# Mutating a minibinder against a GspE N-terminal domain-containing protein

The target was the type II secretion system protein GspE N-terminal domain-containing protein from Bacteria division TA06.

Target sequence: MAIRRKLLGDILVSTGAVQVGDLTMALETQKAMRSQGVEMRIGAILLEAGHIKRHQLDEALRLQGTVA

Starting binder sequence: PRELMKSIKGLLRDLAVEYGLTDEEVRELESLARELIRKIRKGASKEEIEEVIEKLEKIVLKRAKSEREARKIRFMFKVIRYIVKIIIRQLS

Backbone model:
Amino acid sequence: MAIRRKLLGDILVSTGAVQVGDLTMALETQKAMRSQGVEMRIGAILLEAGHIKRHQLDEALRLQGTVA
Amino acid sequence: PRELMKSIKGLLRDLAVEYGLTDEEVRELESLARELIRKIRKGASKEEIEEVIEKLEKIVLKRAKSEREARKIRFMFKVIRYIVKIIIRQLS
């Protein structure tokens, strides 16, 4: 058990829900939003931008859960 | 909603700097941003609000030098549209 997937974006790429290039753009967008005082989670950005569906986000969140 | 409106203006200014908009393009962007905020506060239709957002997006897209830049700009405007949706909900 040496590998634990902790980053939601990495899980979404590994499950095929999102391409790495689109994840990179979403992370850059999140950084720009934070610089303007807007906090928006990476999953929400991807969902609202239309790169993932609700069920893909829900599955990735389940896989990410280390306490659930 | 005032903080989110300020955030939209800040995001547009960051885009203008990143993509090197001319002074004239910046003035046009600022004018349209003021129009956007006014329409949101007056409860304009989704179609009227979207028309202004499309004009903003077109100005920035003119400066895209590659498909990658155009995709990044379009992605940012998808998120700007989401922020506008939140503002409208807060005002309702």

Every structure and every effect on binding described here was computed, not measured.

## Round 1: L11M and M76V

Together, L11M in binder helix 1 and M76V in helix 4 scored below the starting design. L11 had rested against target Q36, and M76 against target T29. The variant could not be placed reliably on the target, and neither mutation could be blamed individually.

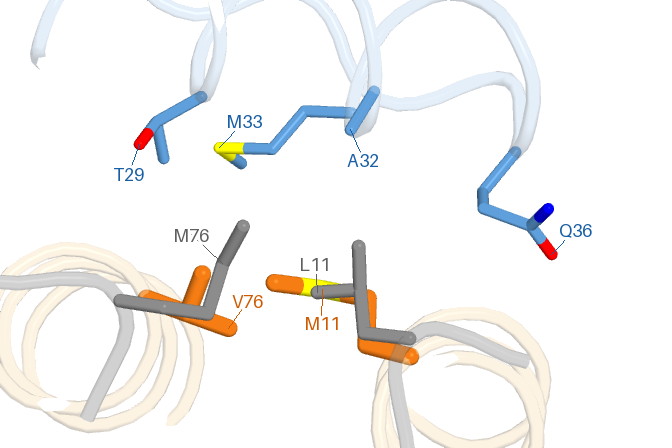
L11M and M76V near target T29, A32, M33 and Q36, with old side chains gray, new ones orange and target residues blue. Throughout, dashed lines are the polar contacts of just the one model drawn; the text follows the consensus of the predictions, so the two can differ.

## Round 2: M76A

Computed binding went down with M76A. Alanine removed most of the side chain that had reached target T29, which may explain why no dependable binding arrangement emerged.

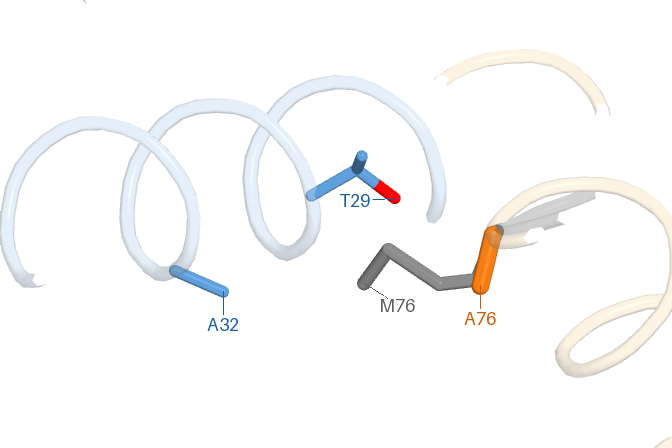
M76A beside target T29 and A32.

## Round 3: M76H

M76H was also predicted to be harmful, and the binder's placement was again uncertain. Histidine is bulky but more polar and rigid than methionine, so size alone seemed insufficient beside target T29.

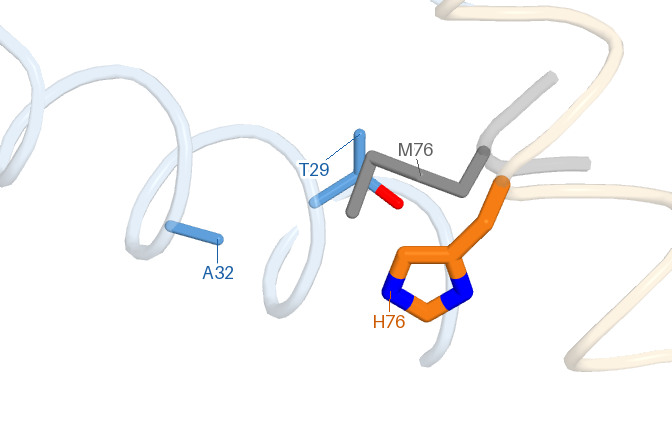
M76H beside target T29 and A32.

## Round 4: K78R

K78R, in helix 4, scored below the starting design. Lysine had lain against target A49, whereas the arginine variant had no reliable pose. Both are positive, so the broader tip of arginine may have fitted poorly.

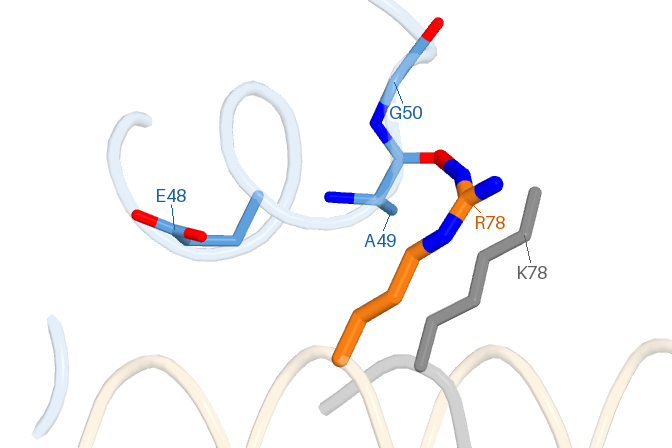
K78R near target E48, A49 and G50.

## Round 5: Q90E

With Q90E, computed binding went up, making this variant the running best. The mutation added a negative charge to helix 4, but neither residue touched the target consistently, so the contacts did not explain the gain.

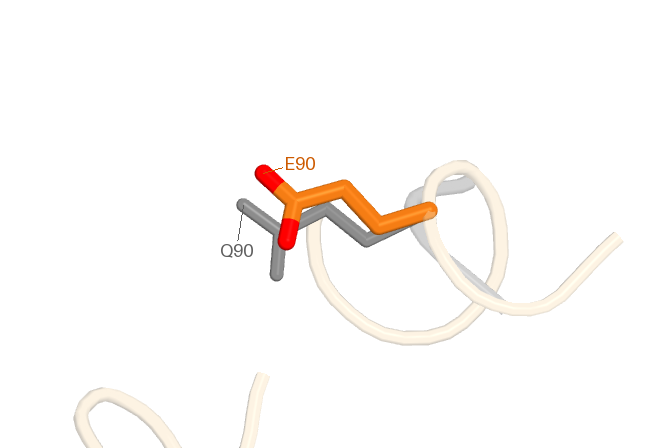
Q90E, with no target residue close enough to draw.

## Round 6: K78W

K78W scored far below the running best. There, K78 had both leaned on target A49 and hydrogen-bonded to its backbone. Tryptophan left no trustworthy pose, perhaps because its rigid rings could not replace a slender chain ending in an amine.

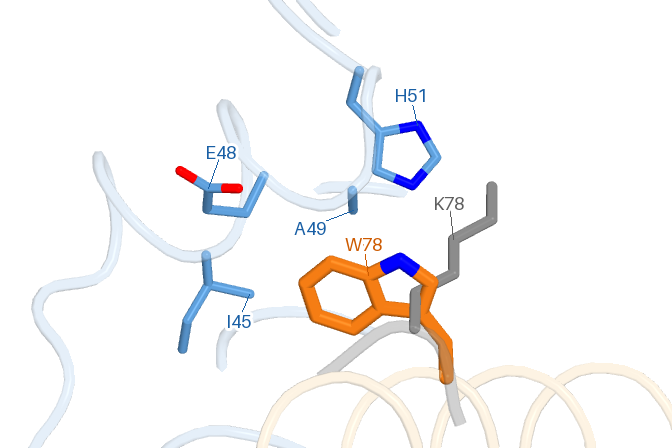
K78W near target I45, E48, A49 and H51.

## Round 7: L4F and F75L

The pair L4F and F75L was predicted to be very helpful, and both joined Q90E in the running best. In helix 1, L4 had grazed target V38, while F4 found no lasting partner. In helix 4, L75 kept the phenylalanine's contacts with target M25, A26, T29 and A49 but gave up I45 and H51. Binder R68 gained contact with target M25, and binder V79 lost target T29. The smaller leucine may have seated the helix better, although neither mutation was tested alone.

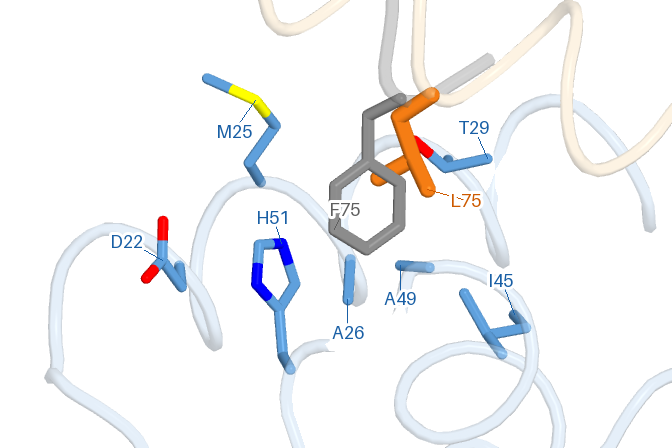
F75L among target D22, M25, A26, T29, I45, A49 and H51.

## Round 8: R71Y

Computed binding fell sharply with R71Y in helix 4. Tyrosine stayed against target M25 and added packing and a hydrogen bond with target H51, but the salt bridge to target D22 disappeared. Binder L75 also lost target A26, while binder D14 settled against target Q36. The new contacts apparently did not make up for the lost charge and packing.

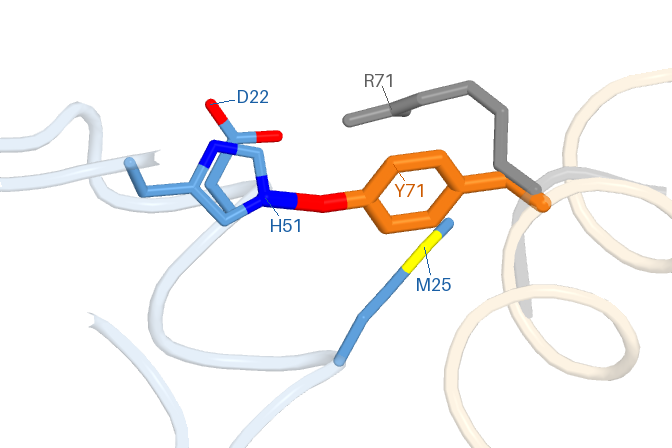
R71Y near target D22, M25 and H51.

## Round 9: L11R and R68E

Combining L11R with R68E scored far below the running best and left the pose unresolved. L11 had touched target Q36, while R68, in helix 4, had met target M25 and formed a salt bridge with target E28. Glutamate might repel E28, and arginine might suit the leucine's site poorly, but these effects were not separated.

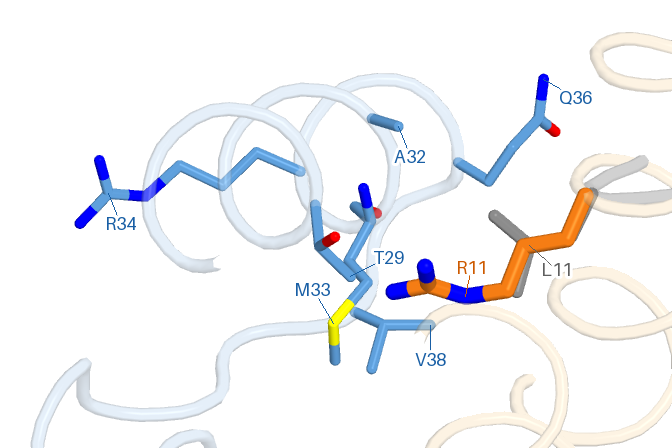
L11R laid onto the earlier design's pose, near target T29, A32, M33, R34, Q36 and V38.

## Round 10: V79M

V79M, in helix 4, scored above the running best and was carried forward. Valine had reached only target M33, whereas methionine extended to M40, I45 and E48 as well. Binder L11 and M76 also gained contact with M33, though binder L75 lost target A26. The longer, flexible chain probably filled this largely hydrophobic patch better.

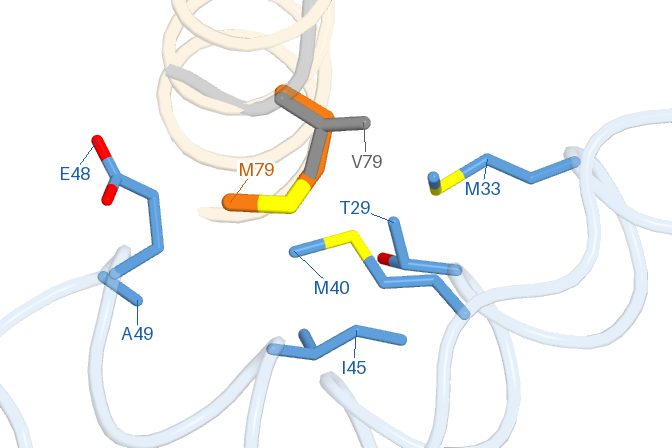
V79M among target T29, M33, M40, I45, E48 and A49.

## Round 11: M76D

M76D was predicted to be very harmful. Methionine had covered target T29 and M33, but aspartate held no stable contact and the binder adopted a different pose. Burying a short, charged side chain there was probably too costly.

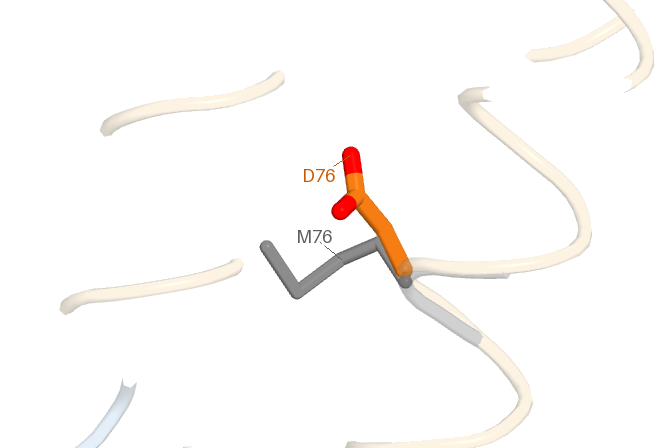
M76D, with the old binder laid onto the new pose and no target residue close enough to draw.

## Round 12: I83V

I83V, in helix 4, was predicted to be harmless but was not kept. The shorter valine only brushed target V38, where isoleucine had made fuller contact. A new salt bridge between binder K85 and target E48 may have offset that loss.

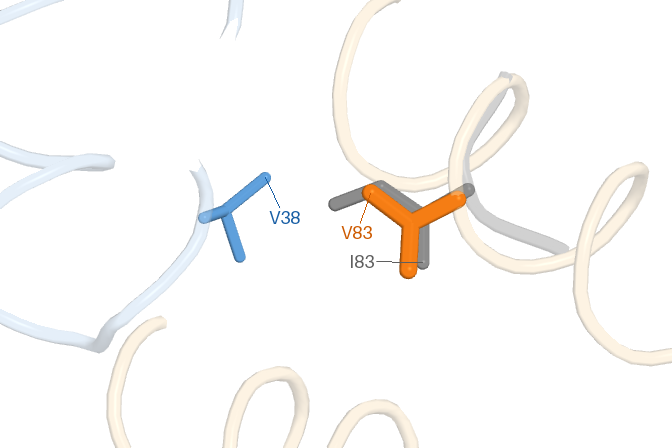
I83V beside target V38.

## Round 13: S7Y and K78M

Computed binding dropped steeply with S7Y and K78M, and no convincing pose remained. S7, in helix 1, had hydrogen-bonded to the target backbone at Q36, and K78 at A49. Methionine cannot donate such a bond, and tyrosine holds its hydroxyl much farther out than serine, so either could have been responsible.

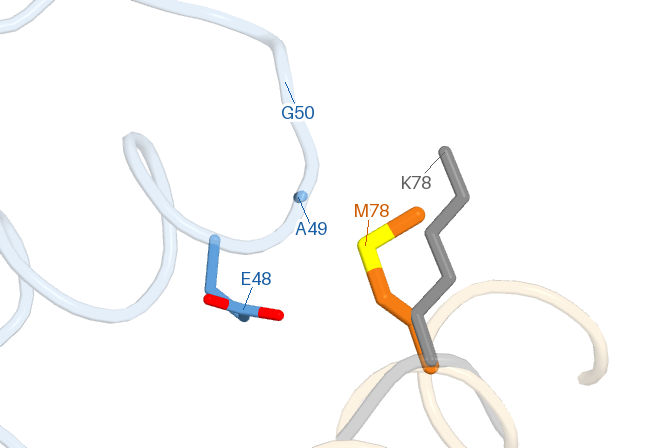
K78M laid onto the earlier design's pose, near target E48, A49 and G50.

## Round 14: E18K and K72Y

E18K with K72Y scored about level with the running best, which stayed unchanged. Position 18, in helix 1, had no persistent partner before or after. In helix 4, Y72 kept the lysine's contact with target M25 and traded its salt bridge to target E28 for packing against E28 and T29. Binder M79 gained target T29, while binder M76 lost target M33.

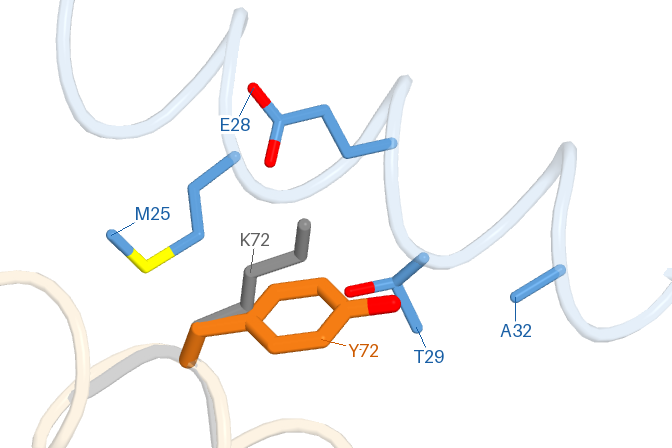
K72Y near target M25, E28, T29 and A32.

## Round 15: K72Y

K72Y alone left computed binding essentially unchanged and was not adopted. The same contact changes recurred, and binder F4 and M76 also reached target V38 and A32, respectively. Ring packing seemed to compensate for the salt bridge, and the comparison suggested that E18K had mattered little.

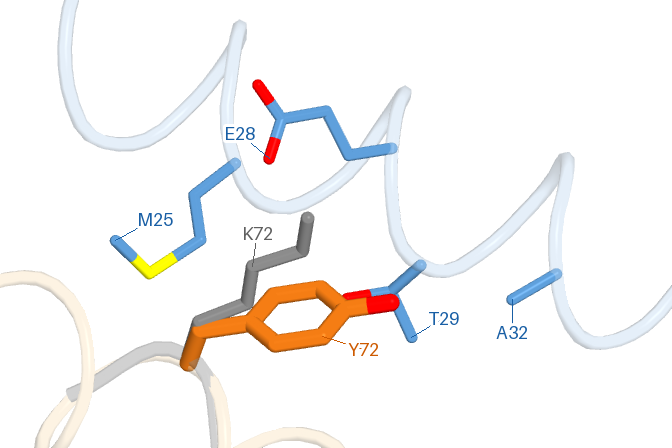
K72Y beside target M25, E28, T29 and A32.

## Round 16: L75M and M76I

L75M and M76I were predicted to be harmless together, and the running best stood. M75 retained target M25, T29 and A49 and recovered A26, while I76 lost target M33 and only skimmed T29. Both sites stayed hydrophobic, and a gain at one may have balanced a loss at the other.

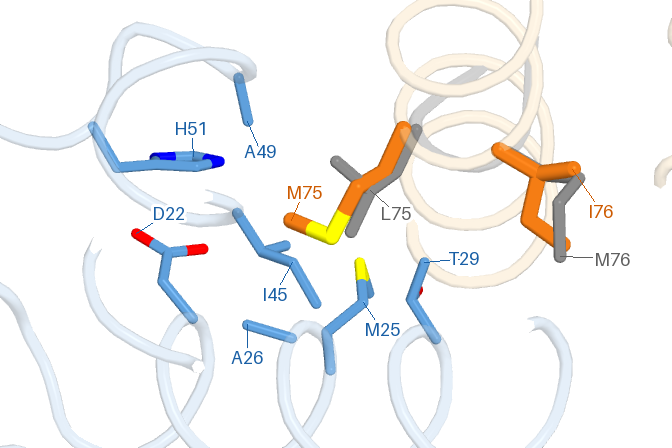
L75M and M76I among target D22, M25, A26, T29, I45, A49 and H51.

## Round 17: R68K and M79V

R68K plus M79V scored far below the running best. K68 lost the salt bridge to target E28 and scarcely reached target M25. V79 kept target M33 but withdrew from M40, I45 and E48, and binder M76 lost M33. Round 10 suggested that the return to valine contributed, while the share of R68K remained unknown.

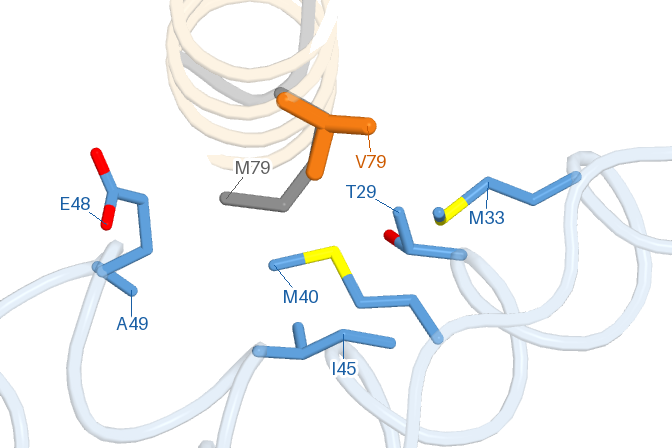
M79V among target T29, M33, M40, I45, E48 and A49.

## Round 18: L11Q

L11Q sent computed binding far down. Glutamine still touched target M33 and Q36, but binder S7 lost its hydrogen bond to the Q36 backbone and binder M76 lost M33. A polar amide in place of leucine may have unsettled these neighboring contacts.

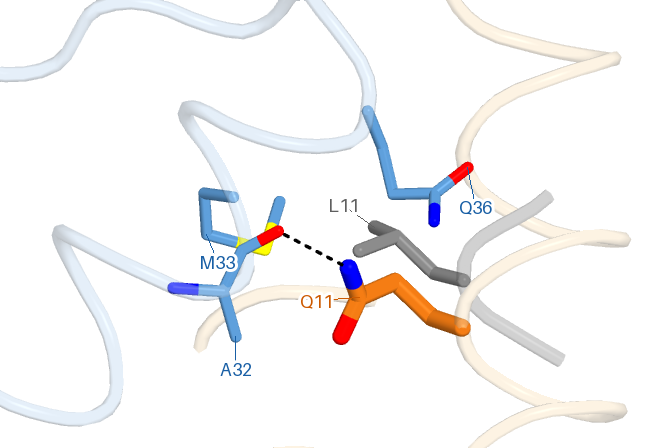
L11Q near target A32, M33 and Q36.

## Round 19: M76N

M76N was predicted to be strongly harmful. Its contacts with target T29 and M33 vanished, and the pose changed. Because uncharged asparagine behaved like aspartate, shortness and polarity seemed a likelier cause than charge alone.

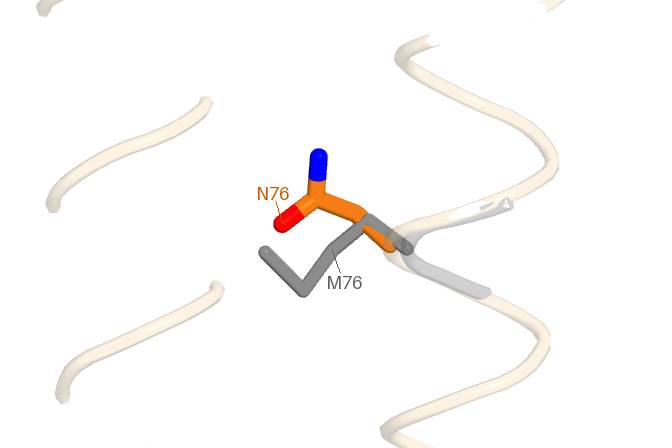
M76N, with the old binder laid onto the new pose and no target residue near enough to draw.

## The final design: L4F, F75L, V79M and Q90E

The overall best was the design from round 10, which scored far above the start and had a confidently predicted interface.

Final binder sequence: PREFMKSIKGLLRDLAVEYGLTDEEVRELESLARELIRKIRKGASKEEIEEVIEKLEKIVLKRAKSEREARKIRLMFKMIRYIVKIIIRELS

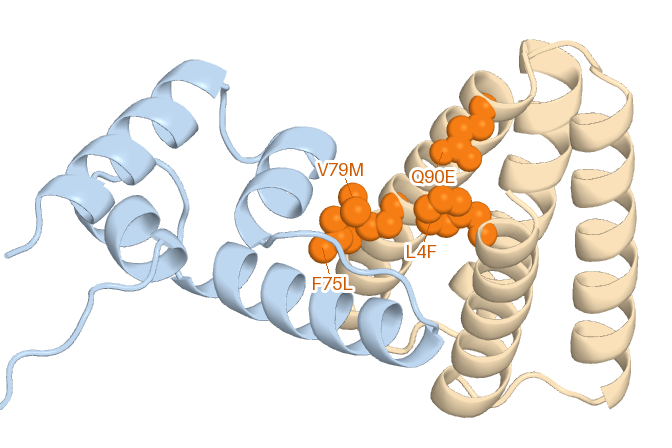
The final complex, with the target pale blue, the binder pale orange and side chains that differ from the start as orange spheres.

## What this target wants from a binder

The predictions favored a hydrophobic face on binder helix 4. L75 met target M25, T29 and A49, M76 covered T29 and M33, and M79 reached M33, M40, I45 and E48. Methionine outscored valine at 79, and methionine at 75 was tolerated alongside isoleucine at 76. Binder Y82 extended this face to target M40 and E48, and binder I83, where valine also served, to target V38.

Around this core, the predictions favored keeping hydrophobic L11 against target M33 and Q36, with small S7 and slender K78 hydrogen-bonding to the target backbone. Binder D14, never varied, also hydrogen-bonded to Q36. Arginine was preferred to tyrosine at 71, beside target M25. R68 paired with target E28 and seemed worth keeping, although it and S7 were changed only in double mutants. Position 72 accepted lysine or tyrosine.

The changes to avoid, by these predictions, were tiny or polar residues at 76, a polar residue at 11, bulkier replacements for lysine at 78, and shortening the methionine at 79 to valine.